Side-chain choices for a minibinder against a bacterial thioredoxin family protein

This site on a bacterial thioredoxin family protein mixes nonpolar side chains with charged ones across strands, a helix and loops. A binder has to cover the greasy parts without leaving the polar groups beside them cut off from both water and a partner.

Target sequence: MQAAEGRYVMLDFWADWCVSCHEMERFTLSDERVKARLKDVLLLKADVTANNAEDQALLRRFGLFGPPGIIFYDREGMEIDFQVIGFQSPKKFIRSLDSAIPL

Starting design, an 81-residue minibinder that met the target with two helices: GRAVVRSREEYSQELSKIGLRLLKEFDAAGLRDREKKRLTRSALRKLVKAHEELFEGGKKRVEMEFPLPDGTRRLVIIERP

Predicted structure:
């Protein structure tokens, strides 16, 4: 209560066997414009490489069929009604961030 | 659990493991959707606060407690050398 607090959170469902996830990391999340846009966002990676029953249940909870999938939470910790599903280029991902996390 | 992290990247990895474990535990407990969202909200705010304290607030150690659906609490300590 004494100061404005909280950050947007990006929950990135990821797996080592997921080719599109590696492409997302290599080409999109490493892009300098994307990194600048995400600088005040807490990035959490949900590693579902094991692909076990618990991983699958969690994916289903968020309406995802598999990685890559990105869920956003606002500064109060509430889920934002916008998801990124599958690979997006840096330009497209910046548009997604503008939709999910208005500055 | 207790971990030592030397960078923001290592901290993000550690937070990711903690967050994922909590989400799985909340899901497995059979809680109503509203209660899962409440616990998730509380956990995320603690993770964000700890990040700020370690890397913006100058602290070298943070302690977090996460109430679990079974009534116990998980203590997590993260240190930066």
């Amino acid at each position: 209560m004494q100061a404005a607090e909280g950050r947007y959170v990006m929950l990135d469902f990821w797996a080592d066997w997921c080719v599109s996830c590696h492409e997302m990391e290599r080409f999109t999340l490493s892009d300098e414009r994307v990194k600048a846009r995400l600088k005040d966002v807490l990035l959490l990676k949900a590693d579902v490489t094991a692909n076990n029953a618990e991983d699958q249940a969690l994916l289903r909870r968020f309406g995802l069929f598999g990685p890559p999938g990105i869920i956003f939470y606002d500064r109060e910790g509430m889920e934002i009604d916008f998801q990124v599903i599958g690979f997006q280029s840096p330009k497209k991902f910046i548009r997604s961030l503008d939709s999910a996390i208005p500055l | 659990g207790r971990a030592v992290v030397r960078s923001r990247e290592e901290y993000s990895q550690e937070l990711s493991k903690i967050g994922l474990r909590l989400l799985k535990e909340f899901d497995a407990a059979g809680l109503r959707d509203r209660e899962k969202k409440r616990l998730t909200r509380s956990a995320l705010r603690k993770l964000v606060k700890a990040h700020e304290e370690l890397f913006e607030g100058g602290k070298k150690r943070v302690e977090m407690e996460f109430p679990l659906p079974d009534g116990t609490r998980r203590l997590v300590i993260i240190e930066r050398p």

Nothing was tested at the bench, and all structures and effects on binding came from a model. Each variant made one change to the running best and was compared with it.

1. Val48 to Asp, in the binder's second helix, was predicted to bind far more weakly. The valine had rested against Gly6, Arg7 and Leu42 of the target, and with aspartate the model could not place the binder reliably. The likely cost was stripping water from a carboxylate in a snug spot, which the nearby arginine apparently could not repay. Valine stayed.

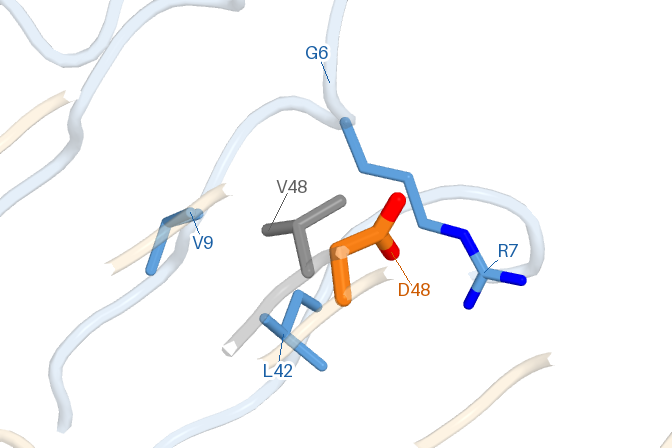
Binder Val48 to Asp, with the old side chain in gray, the new one in orange and target Gly6, Arg7, Val9 and Leu42 in blue. Throughout, dashed lines are the polar contacts of just the one model drawn; a bond that most other predictions lack is treated as absent in the text.

2. Leu15 to Tyr, in the first helix, was far inferior by the score. Leucine had lain against the target's strand residue Leu42, whereas the variant gave no trustworthy complex. A long, rigid phenol ring probably needed more room than there was between helix and strand, and the starting design remained the running best.

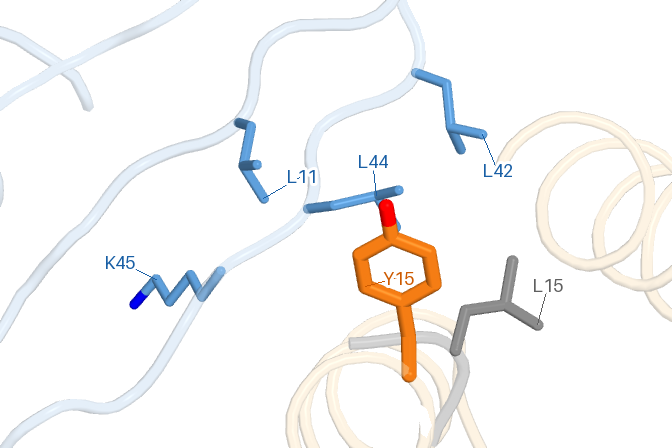
Binder Leu15 to Tyr, beside target Leu11, Leu42, Leu44 and Lys45.

3. With Gly19 to Leu, also in the first helix, the design was predicted to bind far more tightly. Glycine had made no consistent contact, but leucine reached the target's Leu11. Binder Leu15 also gained target Leu44, and binder Leu44 gained target Val9. The new side chain plausibly filled a nonpolar gap over the strands, and leucine also favors a helix much more than glycine does. This became the running best.

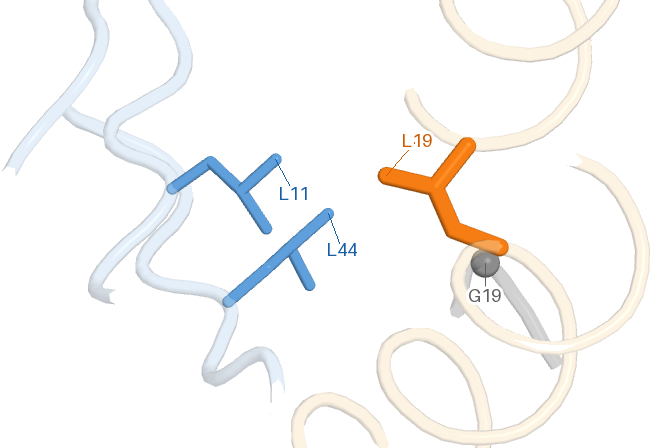
Binder Gly19 to Leu, with target Leu11 and Leu44.

4. Changing the binder's Leu44 to Ile, in the second helix, left the score about level. Both isomers touched target Val9, Tyr73 and Gly77, which suggested that this spot accepted either branching pattern at the same volume. A new hydrogen bond from binder Arg45 to the backbone of target Glu76 brought no clear advantage, and leucine was kept.

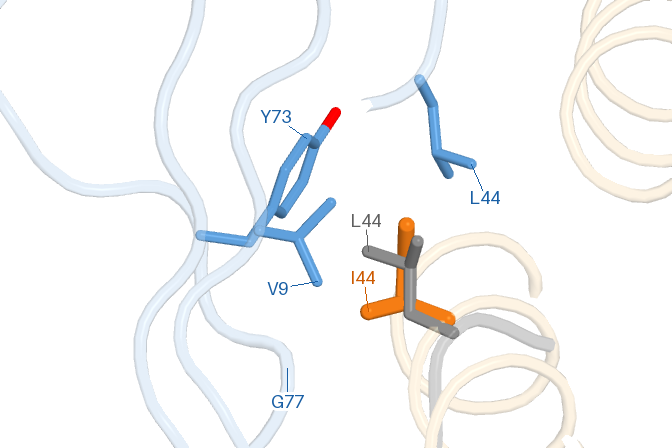
Binder Leu44 to Ile, among target Val9, Leu44, Tyr73 and Gly77.

5. Lys36 to Asp, in the second helix, made no appreciable difference to predicted binding. Lysine had leaned on target Arg61, putting two positive charges together, and aspartate turned that into a salt bridge. The first helix gained contacts too, including binder Leu23 with target Phe62. Fixing the charge was apparently not enough, perhaps because an exposed ion pair competes with water. The change was not carried forward.

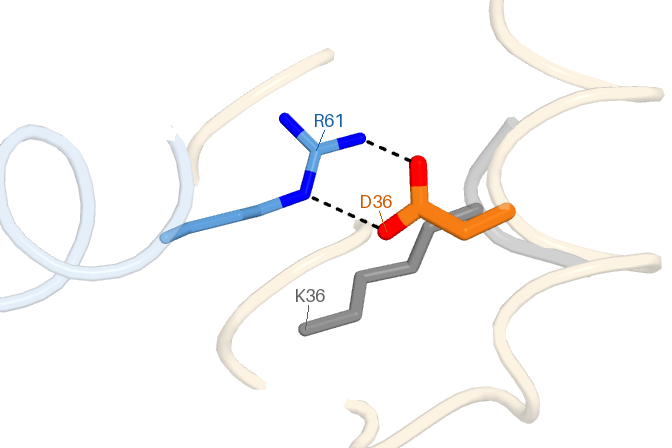
Binder Lys36 to Asp, next to target Arg61.

6. Leu23 to Val, in the first helix, was predicted to bind much more weakly. Leucine had reached Leu58 on the target's helix, and no dependable binding arrangement emerged with valine. Being shorter and branched close to the backbone, valine may have both fallen short of the target and suited the helix less well. Leucine was retained.

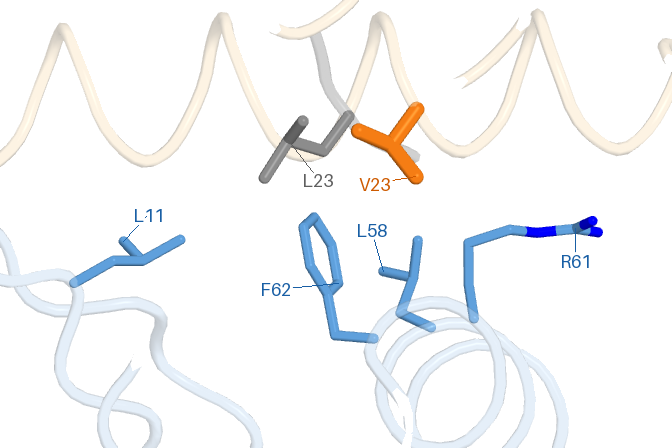
Binder Leu23 to Val, facing target Leu11, Leu58, Arg61 and Phe62.

7. Taking the binder's Leu44 to Phe gave a design far inferior by the score. The ring still met target Val9 and Tyr73 but lost Gly77, and binder Thr40, a helical turn away, came off Tyr73. Since isoleucine had been tolerated, the likely trouble was the ring's bulk and flat shape disturbing the local fit. The running best stood.

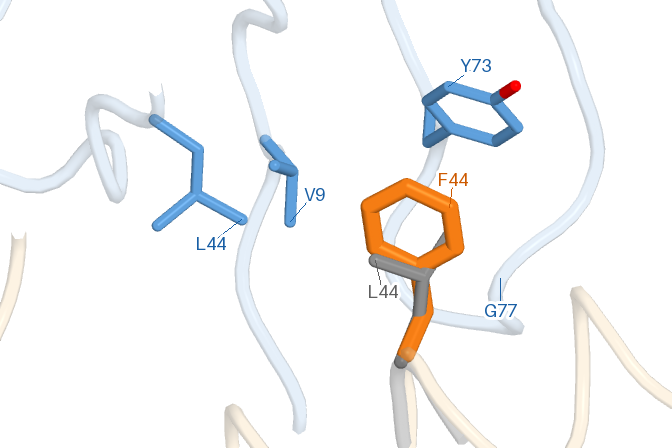
Binder Leu44 to Phe, with target Val9, Leu44, Tyr73 and Gly77.

8. Asp27 to Pro, in the first helix, weakened predicted binding greatly. Aspartate had formed a salt bridge with target Arg61, which proline only grazed, and binder Lys24 lost its contact with target Glu54. Proline also lacks the backbone NH that a helix uses for hydrogen bonding, so distortion may have added to the loss of charge. Aspartate stayed.

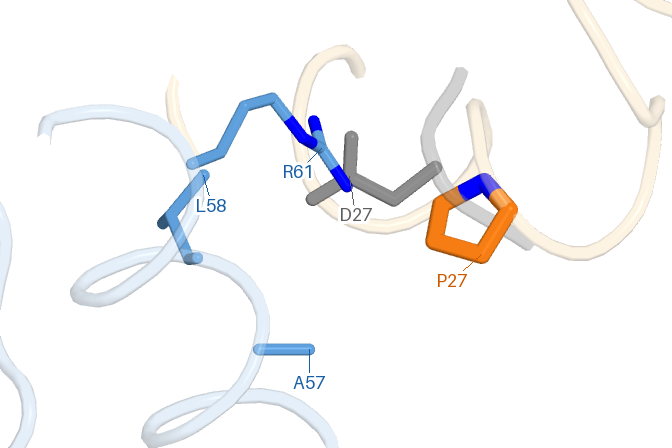
Binder Asp27 to Pro, near target Ala57, Leu58 and Arg61.

9. Lys36 to Phe was superior by the score. In place of a positive charge beside target Arg61, the ring lay against Leu58, Arg61 and Phe62. Binder Leu23 also reached Phe62, while Arg61 gained a hydrogen bond from the backbone of binder Leu31 and a salt bridge with binder Asp33. Aspartate had removed the repulsion without benefit, so nonpolar cover of this helix seemed the better explanation. Phe36 joined Leu19 in the running best.

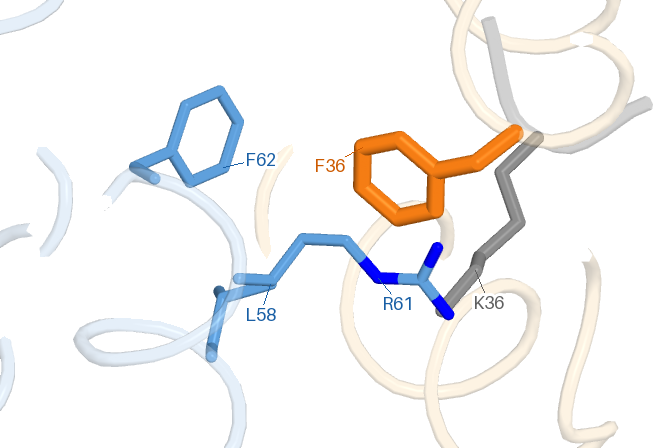
Binder Lys36 to Phe, with target Leu58, Arg61 and Phe62.

10. After changing Asp27 to Glu, predicted binding was essentially the same. The longer acid kept the salt bridge to target Arg61 and added contact with Ala57 and Leu58, although binder Leu44 lost target Val9. Either acid seemed able to serve the arginine, and aspartate was kept.

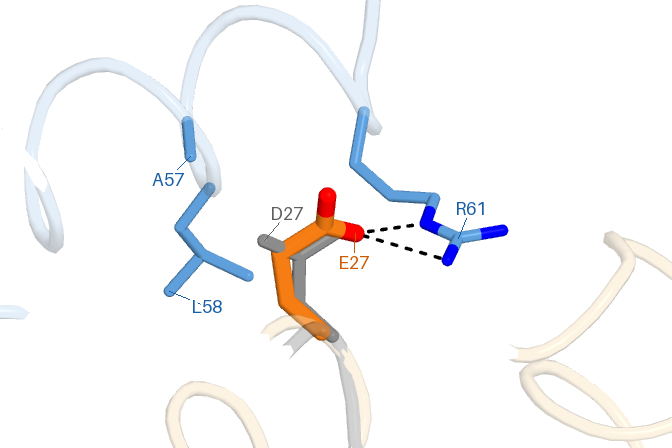
Binder Asp27 to Glu, alongside target Ala57, Leu58 and Arg61.

11. Arg32 to Ser, in the loop between the binder's helices, scored about even with the running best. Neither side chain did more than brush target Arg61, so size and charge probably mattered little at this edge of the interface. The change was set aside.

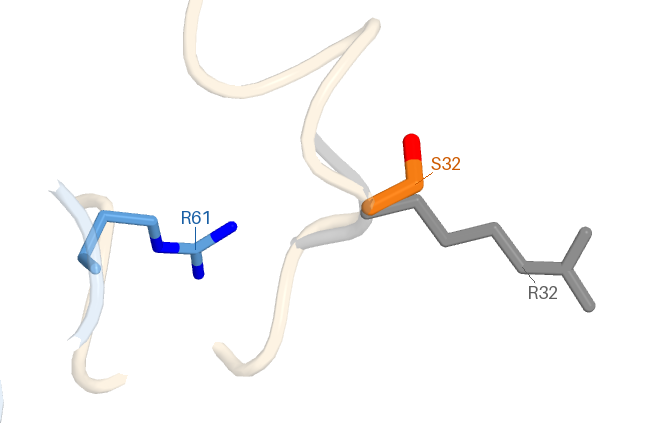
Binder Arg32 to Ser, near target Arg61.

12. His51 to Phe, in the second helix, was neither superior nor inferior by the score. Histidine had been only marginally in touch with target Arg7 and Leu42, and phenylalanine settled against both. The contacts did not explain why the closer fit earned nothing. Histidine remained.

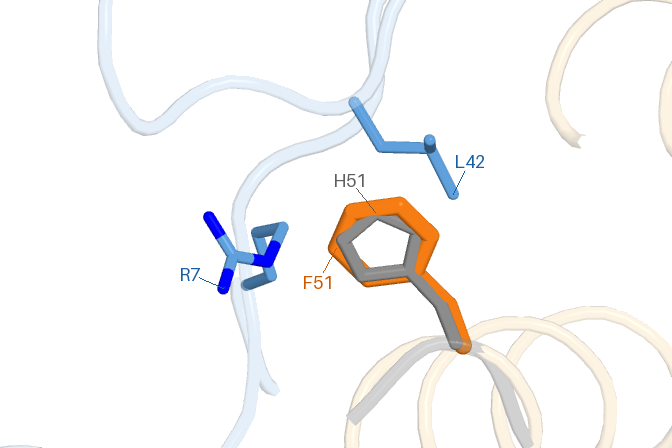
Binder His51 to Phe, beside target Arg7 and Leu42.

13. Phe36 to Met was predicted to bind about as tightly as the running best. Methionine held on to target Arg61 but not Leu58 or Phe62, and binder Arg41 gained a salt bridge with target Glu76. An aromatic ring thus appeared dispensable if another sizeable nonpolar group lay along the arginine. Phenylalanine stayed.

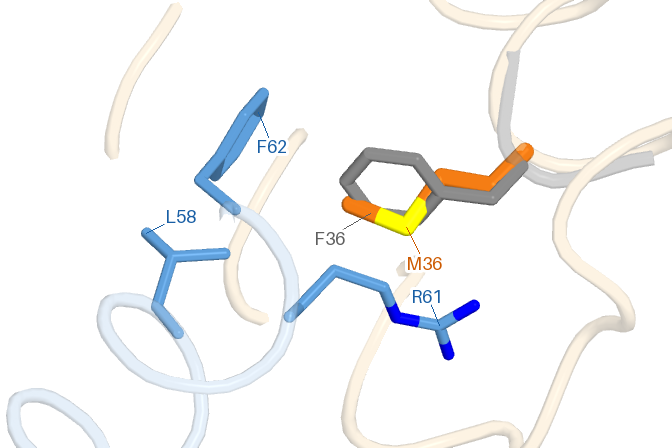
Binder Phe36 to Met, facing target Leu58, Arg61 and Phe62.

14. Phe36 to Tyr left the score much where it was. Tyrosine kept target Arg61 and Phe62 while giving up Leu58. The position seemed open enough to take a hydroxyl on the ring without profiting from it, so the running best was unchanged.

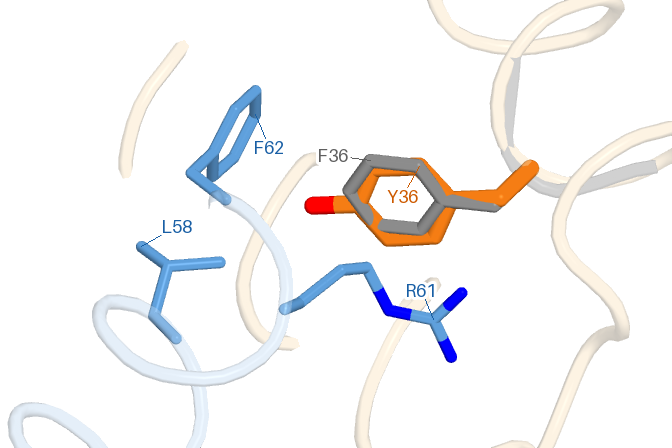
Binder Phe36 to Tyr, with target Leu58, Arg61 and Phe62.

15. With Leu15 to Ala, the binder was predicted to bind more tightly. Leucine had pressed on target Leu42 and Leu44, whereas alanine scarcely reached the latter, and binder Arg45 gained a hydrogen bond to the backbone of target Glu76. Lost contact alone could not explain a gain. Taken with the tyrosine result, it suggested a crowded spot where a small, helix-favoring residue let the binder seat better. Ala15 was carried forward.

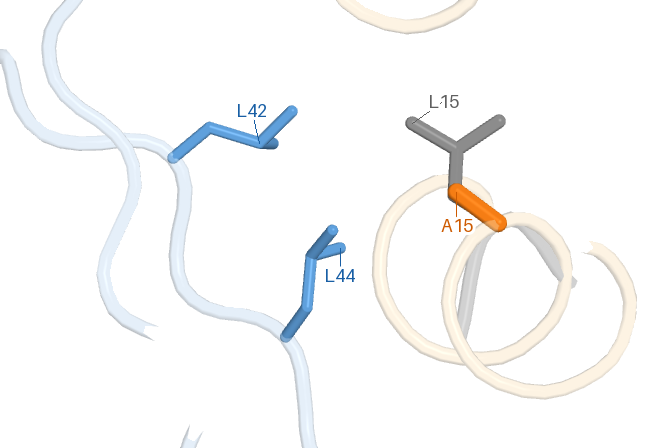
Binder Leu15 to Ala, next to target Leu42 and Leu44.

16. Phe36 to Ile, made on this new background, had little effect on predicted binding. Isoleucine touched only target Arg61, and the hydrogen bond from binder Arg45 to target Glu76 disappeared. As with methionine, nonpolar bulk against the arginine seemed sufficient. Phenylalanine was retained.

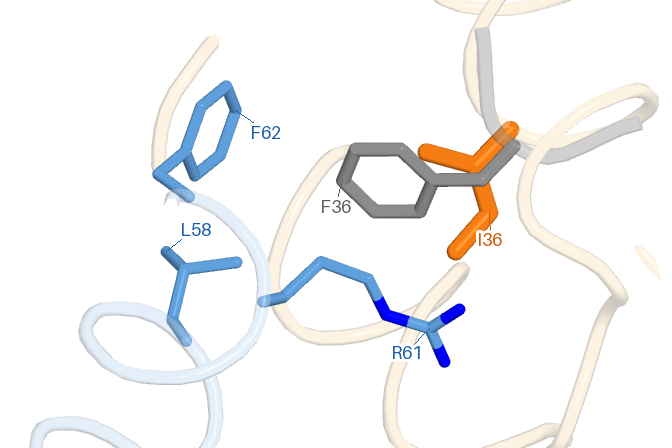
Binder Phe36 to Ile, beside target Leu58, Arg61 and Phe62.

17. Phe36 to Gly was far inferior by the score. It removed the side chain that had covered target Leu58, Arg61 and Phe62, and the model no longer settled on a convincing complex. Glycine probably left that surface bare and loosened the second helix as well. The change was dropped.

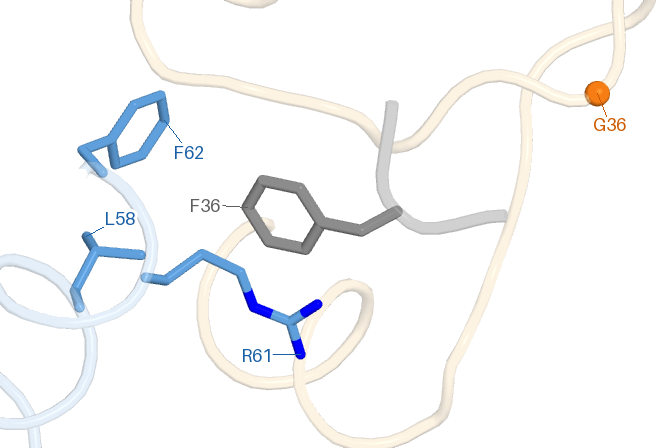
Binder Phe36 to Gly, laid onto the earlier design's pose, with target Leu58, Arg61 and Phe62.

18. Glu56 to Leu, at the far end of the second helix, scored on a par with the running best. Both residues only skimmed target Arg7. Elsewhere, binder Tyr11 met target Leu42 and binder Arg8 came near the like charge of target Arg7, shifts that may have been minor or offsetting. Glutamate stayed.

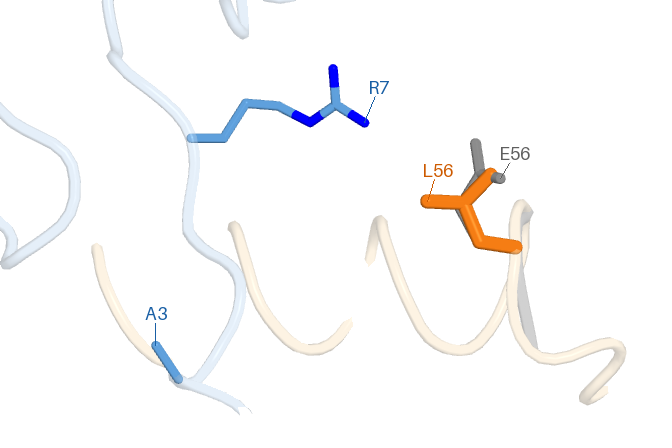
Binder Glu56 to Leu, near target Ala3 and Arg7.

The best design overall was variant 15, which combined Gly19 to Leu, Lys36 to Phe and Leu15 to Ala. It was predicted to bind far more tightly than the start, and its interface was modelled with confidence.

Final sequence: GRAVVRSREEYSQEASKILLRLLKEFDAAGLRDREFKRLTRSALRKLVKAHEELFEGGKKRVEMEFPLPDGTRRLVIIERP

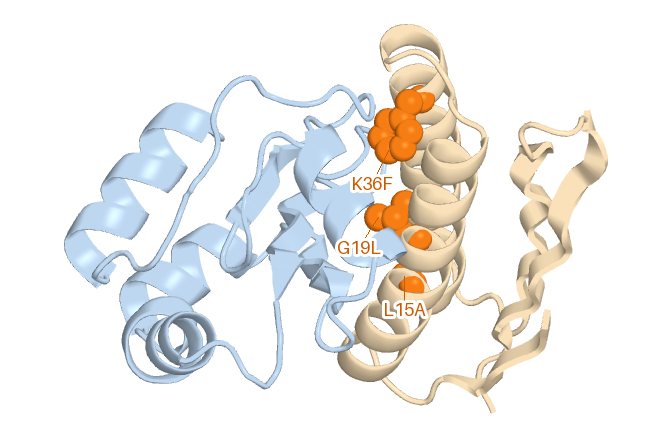
The whole final complex, with the target in pale blue, the binder in pale orange and the side chains that differ from the start as orange spheres.

For this target, the predictions favored a nonpolar core with each side chain sized to its place. On the binder's first helix, that meant leucine at 19 over target Leu11, leucine at 23 against target Leu58 and Phe62, and a small alanine at 15. On the second, it meant a sizeable, largely nonpolar residue at 36 along target Arg61 (Phe, Tyr, Met or Ile), leucine or isoleucine at 44 on target Tyr73, and valine at 48 by target Gly6 and Arg7.

Around that core, the favored design paired an acid at 27 with target Arg61, binder Lys24 with target Asp55 and binder Glu52 with target Arg7. Binder Ser16, Arg41 and Arg45 hydrogen-bonded to the target's backbone. Of these polar positions only 27 was varied, and the changes tried at the peripheral positions 32, 51 and 56 made little difference. The predictions argued against aromatic bulk at 15 or 44, a shortened side chain at 23, an acid at 48, proline at 27 and glycine at 36.